A minibinder against TsaE from Atribacterota

Let's begin with the surface that the binder covered: a patch of strands, a loop and the side of a helix on the tRNA threonylcarbamoyladenosine biosynthesis protein TsaE from Atribacterota.

Here is the target: MTLLDRHLSFSEKETMKIAGQFTQKYFQPGIPILLSGRLGAGKTYFTKGIAQALGIPSRDVMSPSFALIKEYSGPVYTLNHMDFYRLESWQDVELLGIEEYFSPTSFTVIEWGDRFLVYFSPPYFVVKLTATNGKNRLIEVFYQNDEQ

And here is the 67-residue starting binder: MTTLEMLRESIAKYHPQLPEGFGDPVLDAIVKFREENGVSQEEVNDGLKEAFKNDPEAEEKFYRSLS

The predicted pose of the binder on its target:
């Protein structure tokens, strides 16, 4: 897995801006984006930033939580927003059929997707959000291409 | 004076006892530097990237010290 970028963010607004810049810089629909970080690290704010870059009102985007998957239609792309926090096993994930969401017309963002990282087939992005103090965050962008 | 030189001076001003290590006090110094000079997060992040371009070990050490 290759580190592509590191960003310090000093607010929720800056986290959203960094996510929008990520979406434009690494514009690859159909490649899943796995968000890693503790509860409250800013995963949903990062997702709101992706949504905004896709023309989806960021206020509409909330963590899927118990619904597991929410879909948002933008002018050109669909945003598939998933949350694996409450899943107990990969078998639970397999029942969702998540790979059918990885299409050239959609962006798929998976909060807590790193919980099952060993089961994901490349390629994928991992965005790691580390809380430093207060509202400050370290945002690290990783990419996993095909092996070797 | 470049943005990077100003950032380094701000860090040294607030945390002179941290010769190589950075951490939460360094983050506070960066915030204060931005407030005093009107520097965006993009400018800070670009400045850090430039500062470490030839020293990836120092870059790793800096970012790990923030957690």
């Amino acid at each position: 897995m290759t580190l592509l970028d590191r960003h310090l963010s000093f607010s929720e607004k800056e986290t959203m801006k960094i996510a929008g810049q990520f979406t434009q810089k690494y514009f690859q629909p159909g490649i899943p984006i796995l968000l890693s970080g503790r509860l409250g690290a800013g995963k949903t704010y990062f997702t709101k930033g992706i949504a905004q870059a896709l023309g989806i009102p960021s206020r509409d985007v909330m963590s899927p939580s118990f619904a597991l998957i929410k879909e948002y239609s933008g002018p050109v792309y669909t945003l598939n927003h998933m949350d694996f926090y409450r899943l107990e096993s990969w078998q639970d994930v397999e029942l969702l059929g998540i790979e059918e969401y990885f299409s050239p017309t959609s962006f798929t963002v998976i909060e807590w997707g790193d919980r099952f990282l060993v089961y994901f087939s490349p390629p994928y992005f991992v965005v790691k959000l580390t809380a430093t103090n207060g509202k400050n965050r370290l945002i690290e962008v990783f990419y996993q291409n095909d092996e070797q | 004076m470049t943005t990077l030189e100003m950032l380094r001076e701000s860090i040294a001003k607030y945390h002179p006892q941290l010769p190589e290590g950075f951490g939460d006090p360094v983050l506070d110094a960066i915030v204060k530097f931005r407030e005093e000079n009107g520097v965006s997060q993009e400018e800070v992040n670009d400045g850090l990237k430039e500062a470490f371009k030839n020293d990836p070990e120092a870059e790793e050490k800096f970012y790990r010290s923030l957690s």

The patch took in target residues from R6 to Q21, along with T132, N133 and L138, and the binder met it mainly with helices 2, 3 and 4. Each step tried a substitution on the best design so far, the incumbent. Every structure, and every verdict on whether binding rose, fell or held, was computed rather than measured.

1. The first change was Y to F at position 63, and the predicted hold on the target was looser. The binder's Y63, on helix 4, had rested against the target's R6, L8 and L138. Phenylalanine lacks only the hydroxyl, yet the variant found no reliable pose, hinting that the ring alone was not enough.

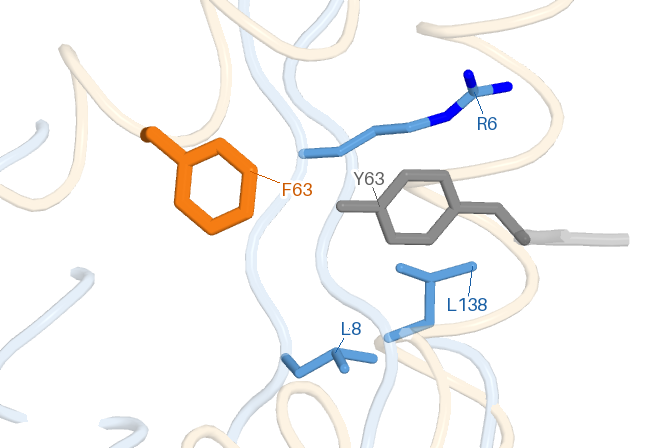
Y to F at position 63, overlaid on the earlier pose, with the old side chain gray, the new one orange and target R6, L8 and L138 blue. In every panel, a dashed line is a polar contact in that particular model; some don't hold up in repeat predictions, and the text doesn't count them.

2. Against the incumbent, V to D at position 44 lost on predicted affinity. This helix 3 valine had made no steady target contact, but lay near the target's L8 and F10. The variant could not be placed with confidence, perhaps because a charge is costly in such oily surroundings.

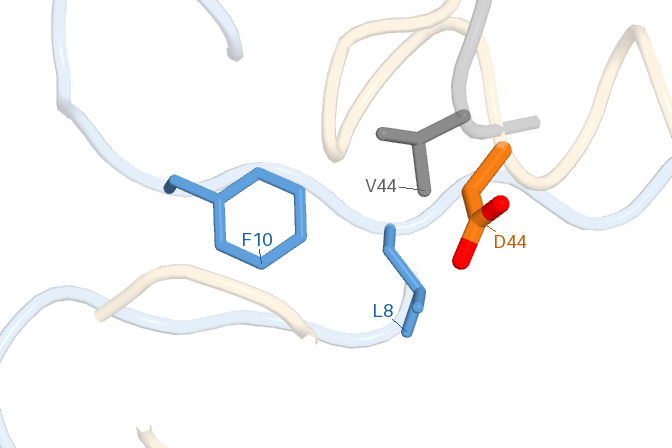
V to D at position 44, overlaid on the earlier pose, near target L8 and F10.

3. Modelling placed Q to Y at position 41 above the incumbent. From helix 3, glutamine had touched the target's E14 and I18. Tyrosine kept those, reached F10 and K17, and hydrogen-bonded to Q21. Elsewhere, binder E42 lost its own bond to Q21, and binder K49 no longer sat near the like-charged target K25. The broad ring with its polar tip probably suited this mixed surface, and Y41 was carried forward.

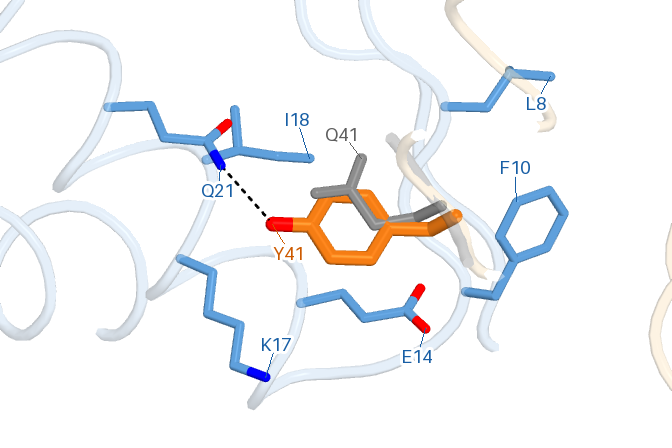
Q to Y at position 41, with target L8, F10, E14, K17, I18 and Q21.

4. With A to L at position 58, binding was predicted to be far better. Neither side chain on helix 4 steadily touched the target, and binder D24 and L27 actually lost their packing on target N133 and T132. The contacts did not explain the gain, though leucine may have steadied the binder's fold. L58 joined the incumbent.

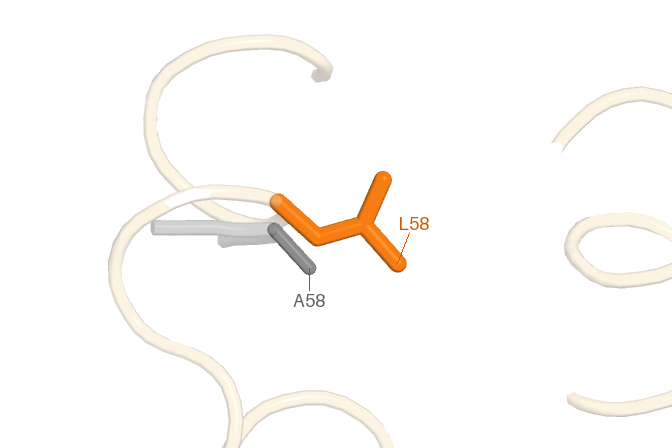
A to L at position 58, with no target residue close enough to draw.

5. Upon Y to F at position 63, now on this newer incumbent, the complex was predicted to form far less readily. The ring still lay against the target's R6, L8 and L138, while binder K49 came back near target K25. That repulsion may have contributed, but both attempts pointed to the hydroxyl, even though no hydrogen bond from it to the target was seen.

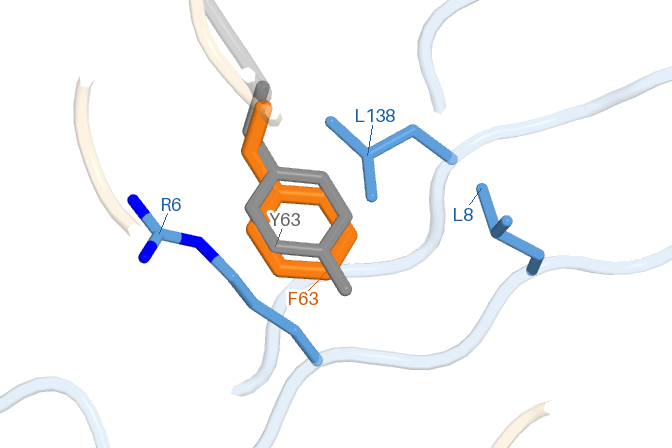
Y to F at position 63, with target R6, L8 and L138.

6. Next came D to N at position 28, and the modelled grip was looser. Both aspartate and asparagine hydrogen-bonded from helix 2 to the target's N133, so the contacts offered no clear reason. Possibly the charged group made the stronger acceptor.

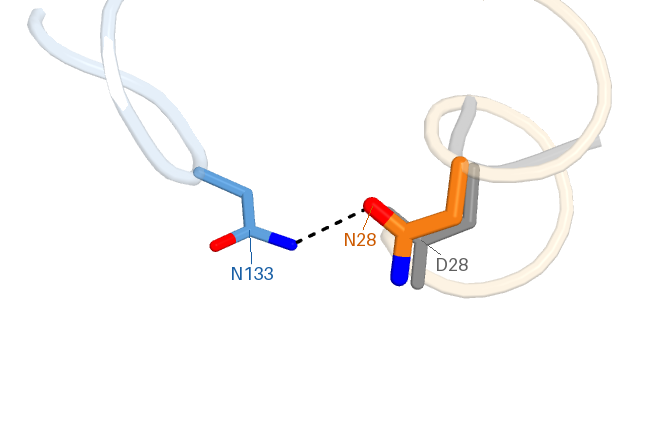
D to N at position 28, with target N133.

7. The variant with R to I at position 34 lost heavily on predicted affinity. This helix 2 arginine had done double duty, leaning on the target's F10 and forming a salt bridge with E14. Short, branched isoleucine cannot make that bridge, and no dependable pose emerged.

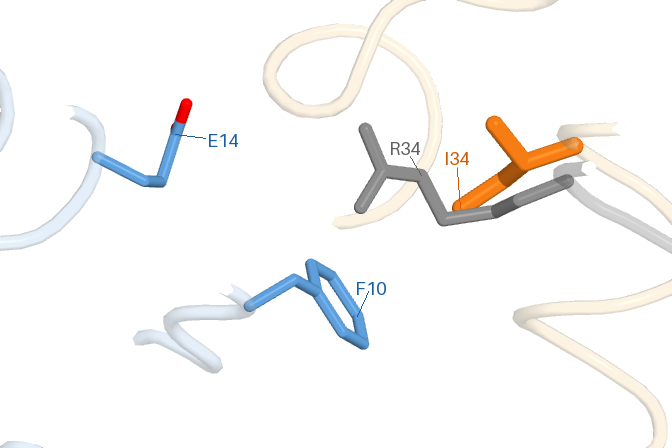
R to I at position 34, with target F10 and E14.

8. Modelling put R to M at position 34 far below the incumbent. Methionine is long and flexible, a closer mimic of arginine's stalk, yet the pose was again uncertain. Together, these substitutions suggested that touching the target's F10 could not replace the charge pairing with E14.

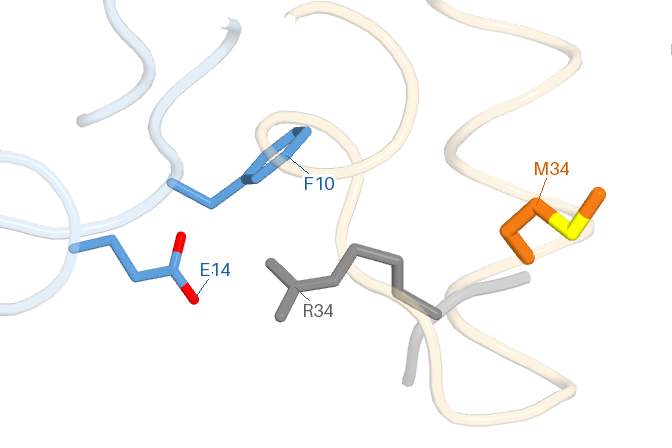
R to M at position 34, overlaid on the earlier pose, with target F10 and E14.

9. With V to T at position 31, binding was expected to be poorer. Valine had sat against the target's F10 from helix 2, whereas threonine only grazed F10 and N136. Their shapes are similar, so trading a methyl for a hydroxyl probably spoiled a nonpolar contact.

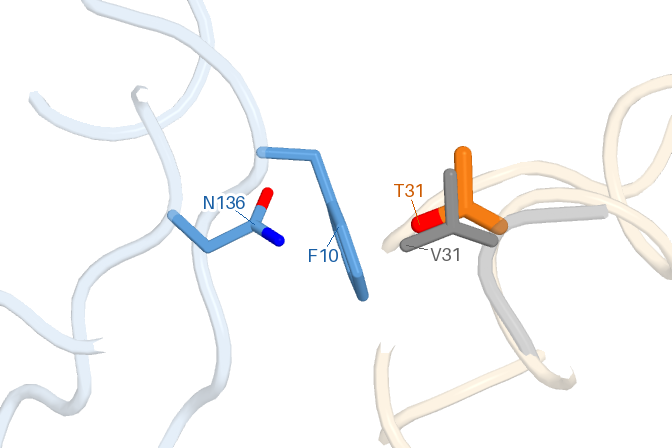
V to T at position 31, with target F10 and N136.

10. Upon Y to M at position 63, the modelled complex formed far less readily. Tyrosine's packing on the target's R6, L8 and L138 gave way to an unsettled pose. Apparently a flexible hydrophobic chain could not stand in for the rigid ring and its hydroxyl.

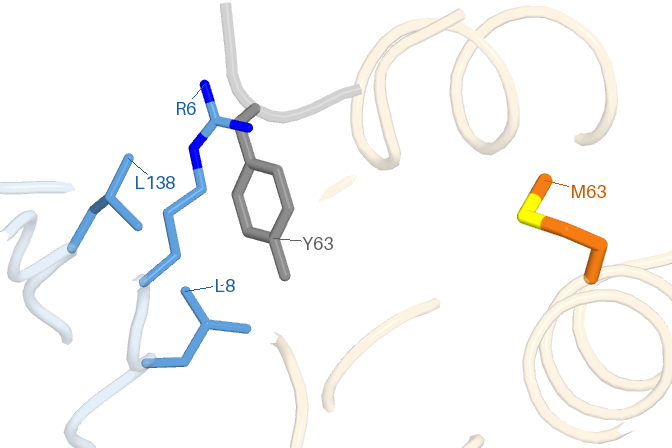
Y to M at position 63, overlaid on the earlier pose, with target R6, L8 and L138.

11. Then came Y to G at position 63, with a much looser predicted hold. Glycine left no side chain to cover the target's R6, L8 and L138, and it may also have weakened helix 4. The binder had no convincing placement.

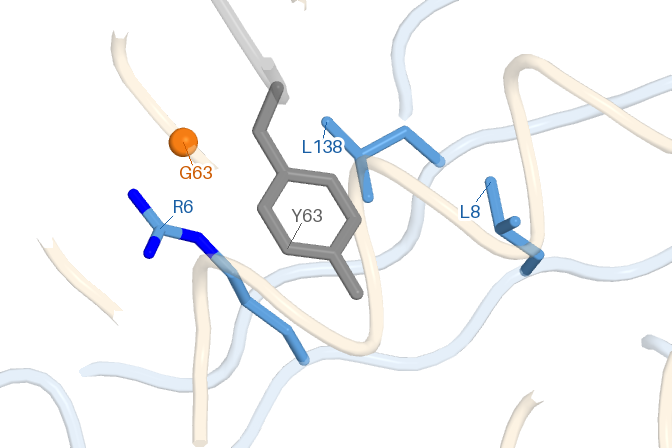
Y to G at position 63, overlaid on the earlier pose, with target R6, L8 and L138.

12. Against the incumbent, V to D at position 31 lost by a wide margin on predicted affinity. Aspartate still touched the target's F10, and binder L27 even gained contact with target L8 and T132. But a carboxylate pressed against a phenyl ring gives up water for little return, which could explain why it fared worse than threonine.

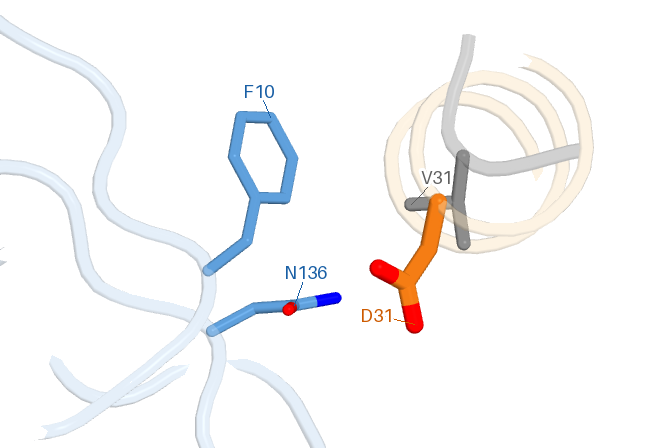
V to D at position 31, with target F10 and N136.

13. The calculation set N to Y at position 45 far below the incumbent. From helix 3, asparagine had nestled against the target's H7 and L8 and hydrogen-bonded to the backbone of L8. With tyrosine there was no trustworthy pose. The ring was probably too bulky to fit and preserve that bond.

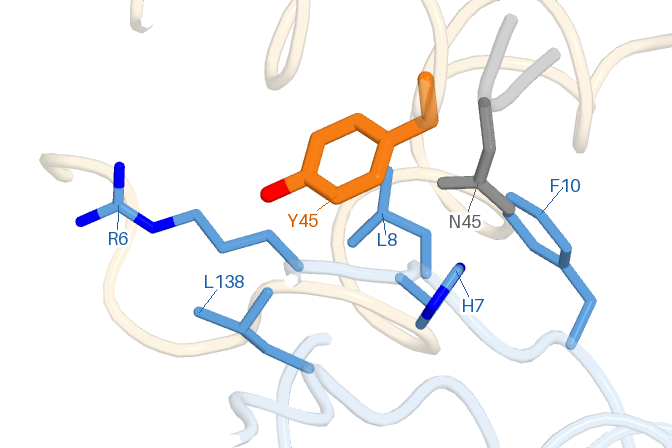
N to Y at position 45, overlaid on the earlier pose, with target R6, H7, L8, F10 and L138.

14. With R to N at position 64, binding was predicted to be comparable. This helix 4 arginine had formed a salt bridge with the target's E140, but also sat near the positive R6 and K128. Asparagine made no steady contact, so attraction and repulsion may have been lost in equal measure. The incumbent kept R64.

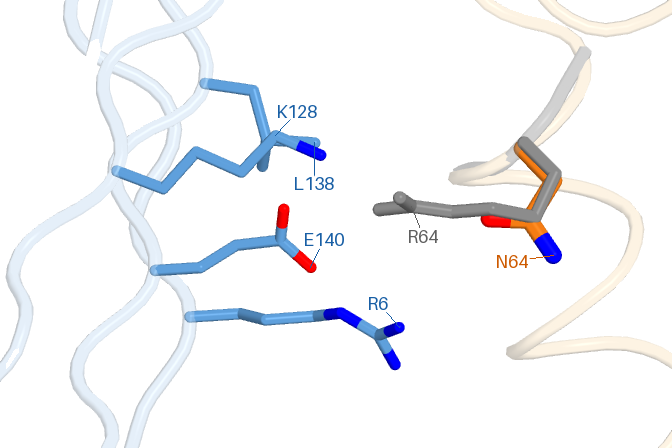
R to N at position 64, with target R6, K128, L138 and E140.

15. Upon Y to E at position 41, the complex was expected to form far less readily. Tyrosine had spanned the target's F10, E14, K17, I18 and Q21, while the glutamate variant had no secure pose. It probably suffered both from losing the ring and from bringing a negative charge near E14.

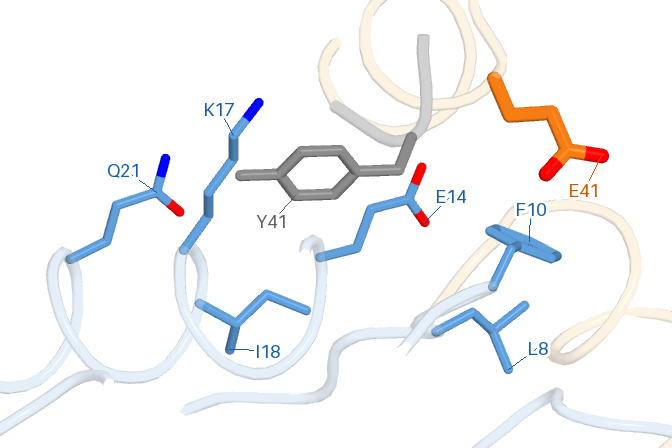
Y to E at position 41, overlaid on the earlier pose, with target L8, F10, E14, K17, I18 and Q21.

16. The next change was L to R at position 66, and the computed hold was much looser. Leucine, in the binder's tail, had rested on the target's T132. Arginine gave no reliable pose, plausibly because its long, charged side chain fitted poorly near target L8 and L138.

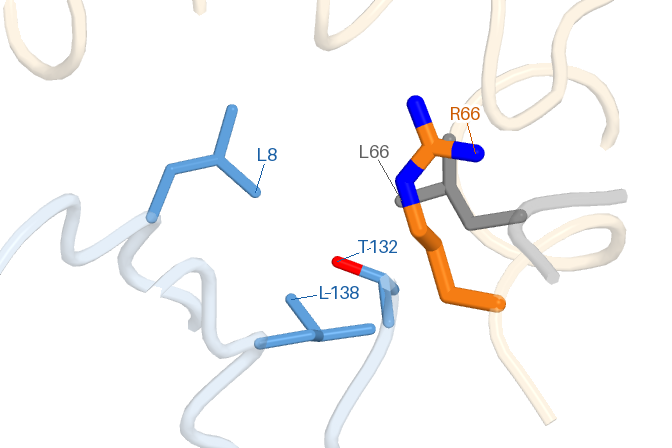
L to R at position 66, with target L8, T132 and L138.

17. The variant with L to D at position 18 won by a wide margin on predicted affinity. Neither residue in this binder loop made steady contact with the target, so the interface supplied no explanation. Aspartate may have favored a useful loop shape. D18 was carried forward.

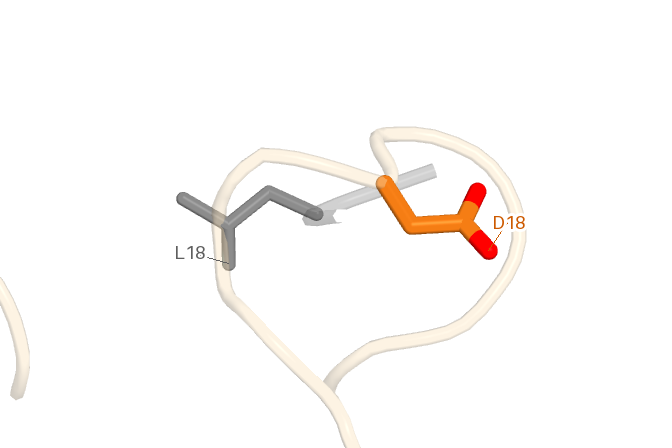
L to D at position 18, with no target residue close enough to draw.

18. Modelling placed S to I at position 67 far below the incumbent. The terminal serine had made a backbone-to-backbone hydrogen bond with the target's N133. Isoleucine lost it and lay against T130, T132 and L138 instead. Binder K49 gained a salt bridge with target D5 and binder L66 reached target L8, but binder L27 came off target F10. The bulkier residue seemed to shift the binder, at a cost the new contacts did not repay.

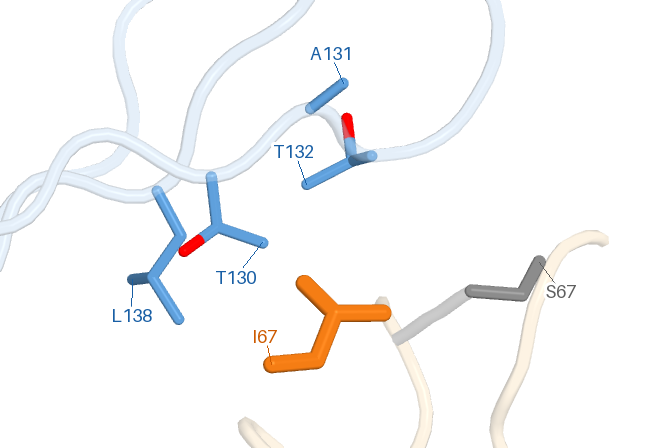
S to I at position 67, with target T130, A131, T132 and L138.

The best design overall came from step 17. It carried Y41, L58 and D18, had a confidently modelled interface, and was predicted to bind far better than the start.

Here is its sequence: MTTLEMLRESIAKYHPQDPEGFGDPVLDAIVKFREENGVSYEEVNDGLKEAFKNDPELEEKFYRSLS

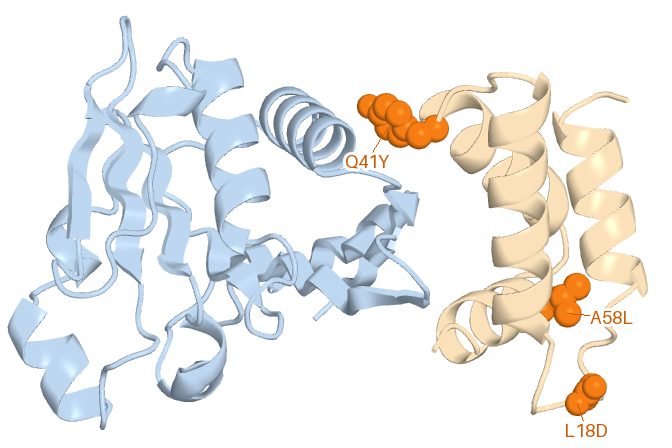
The whole final complex, with the target pale blue, the binder pale orange and the side chains that differ from the start as orange spheres.

So what did this target want from a binder? The predictions favored nonpolar cover for the target's F10 and L8, supplied by binder L27, I30, V31, V44 and L48, though of these only positions 31 and 44 were varied. They favored tyrosine at binder position 41, across the target helix, and tyrosine specifically at 63, over target R6, L8 and L138.

Around that core, they favored arginine at 34 for target E14, compact asparagine at 45 for the L8 backbone, and aspartate at 28 for N133. In the tail, leucine at 66 and a small serine at 67 were preferred. Binder E60 paired with target R6 but went untested, while the salt bridge from 64 appeared dispensable.

The predictions argued against acids at binder positions 31, 41 and 44, a polar group at 31, bulk at 45 or 67, and arginine at 66. And they favored looking beyond the interface, because the largest gains came from L58 and D18, neither of which steadily touched the target.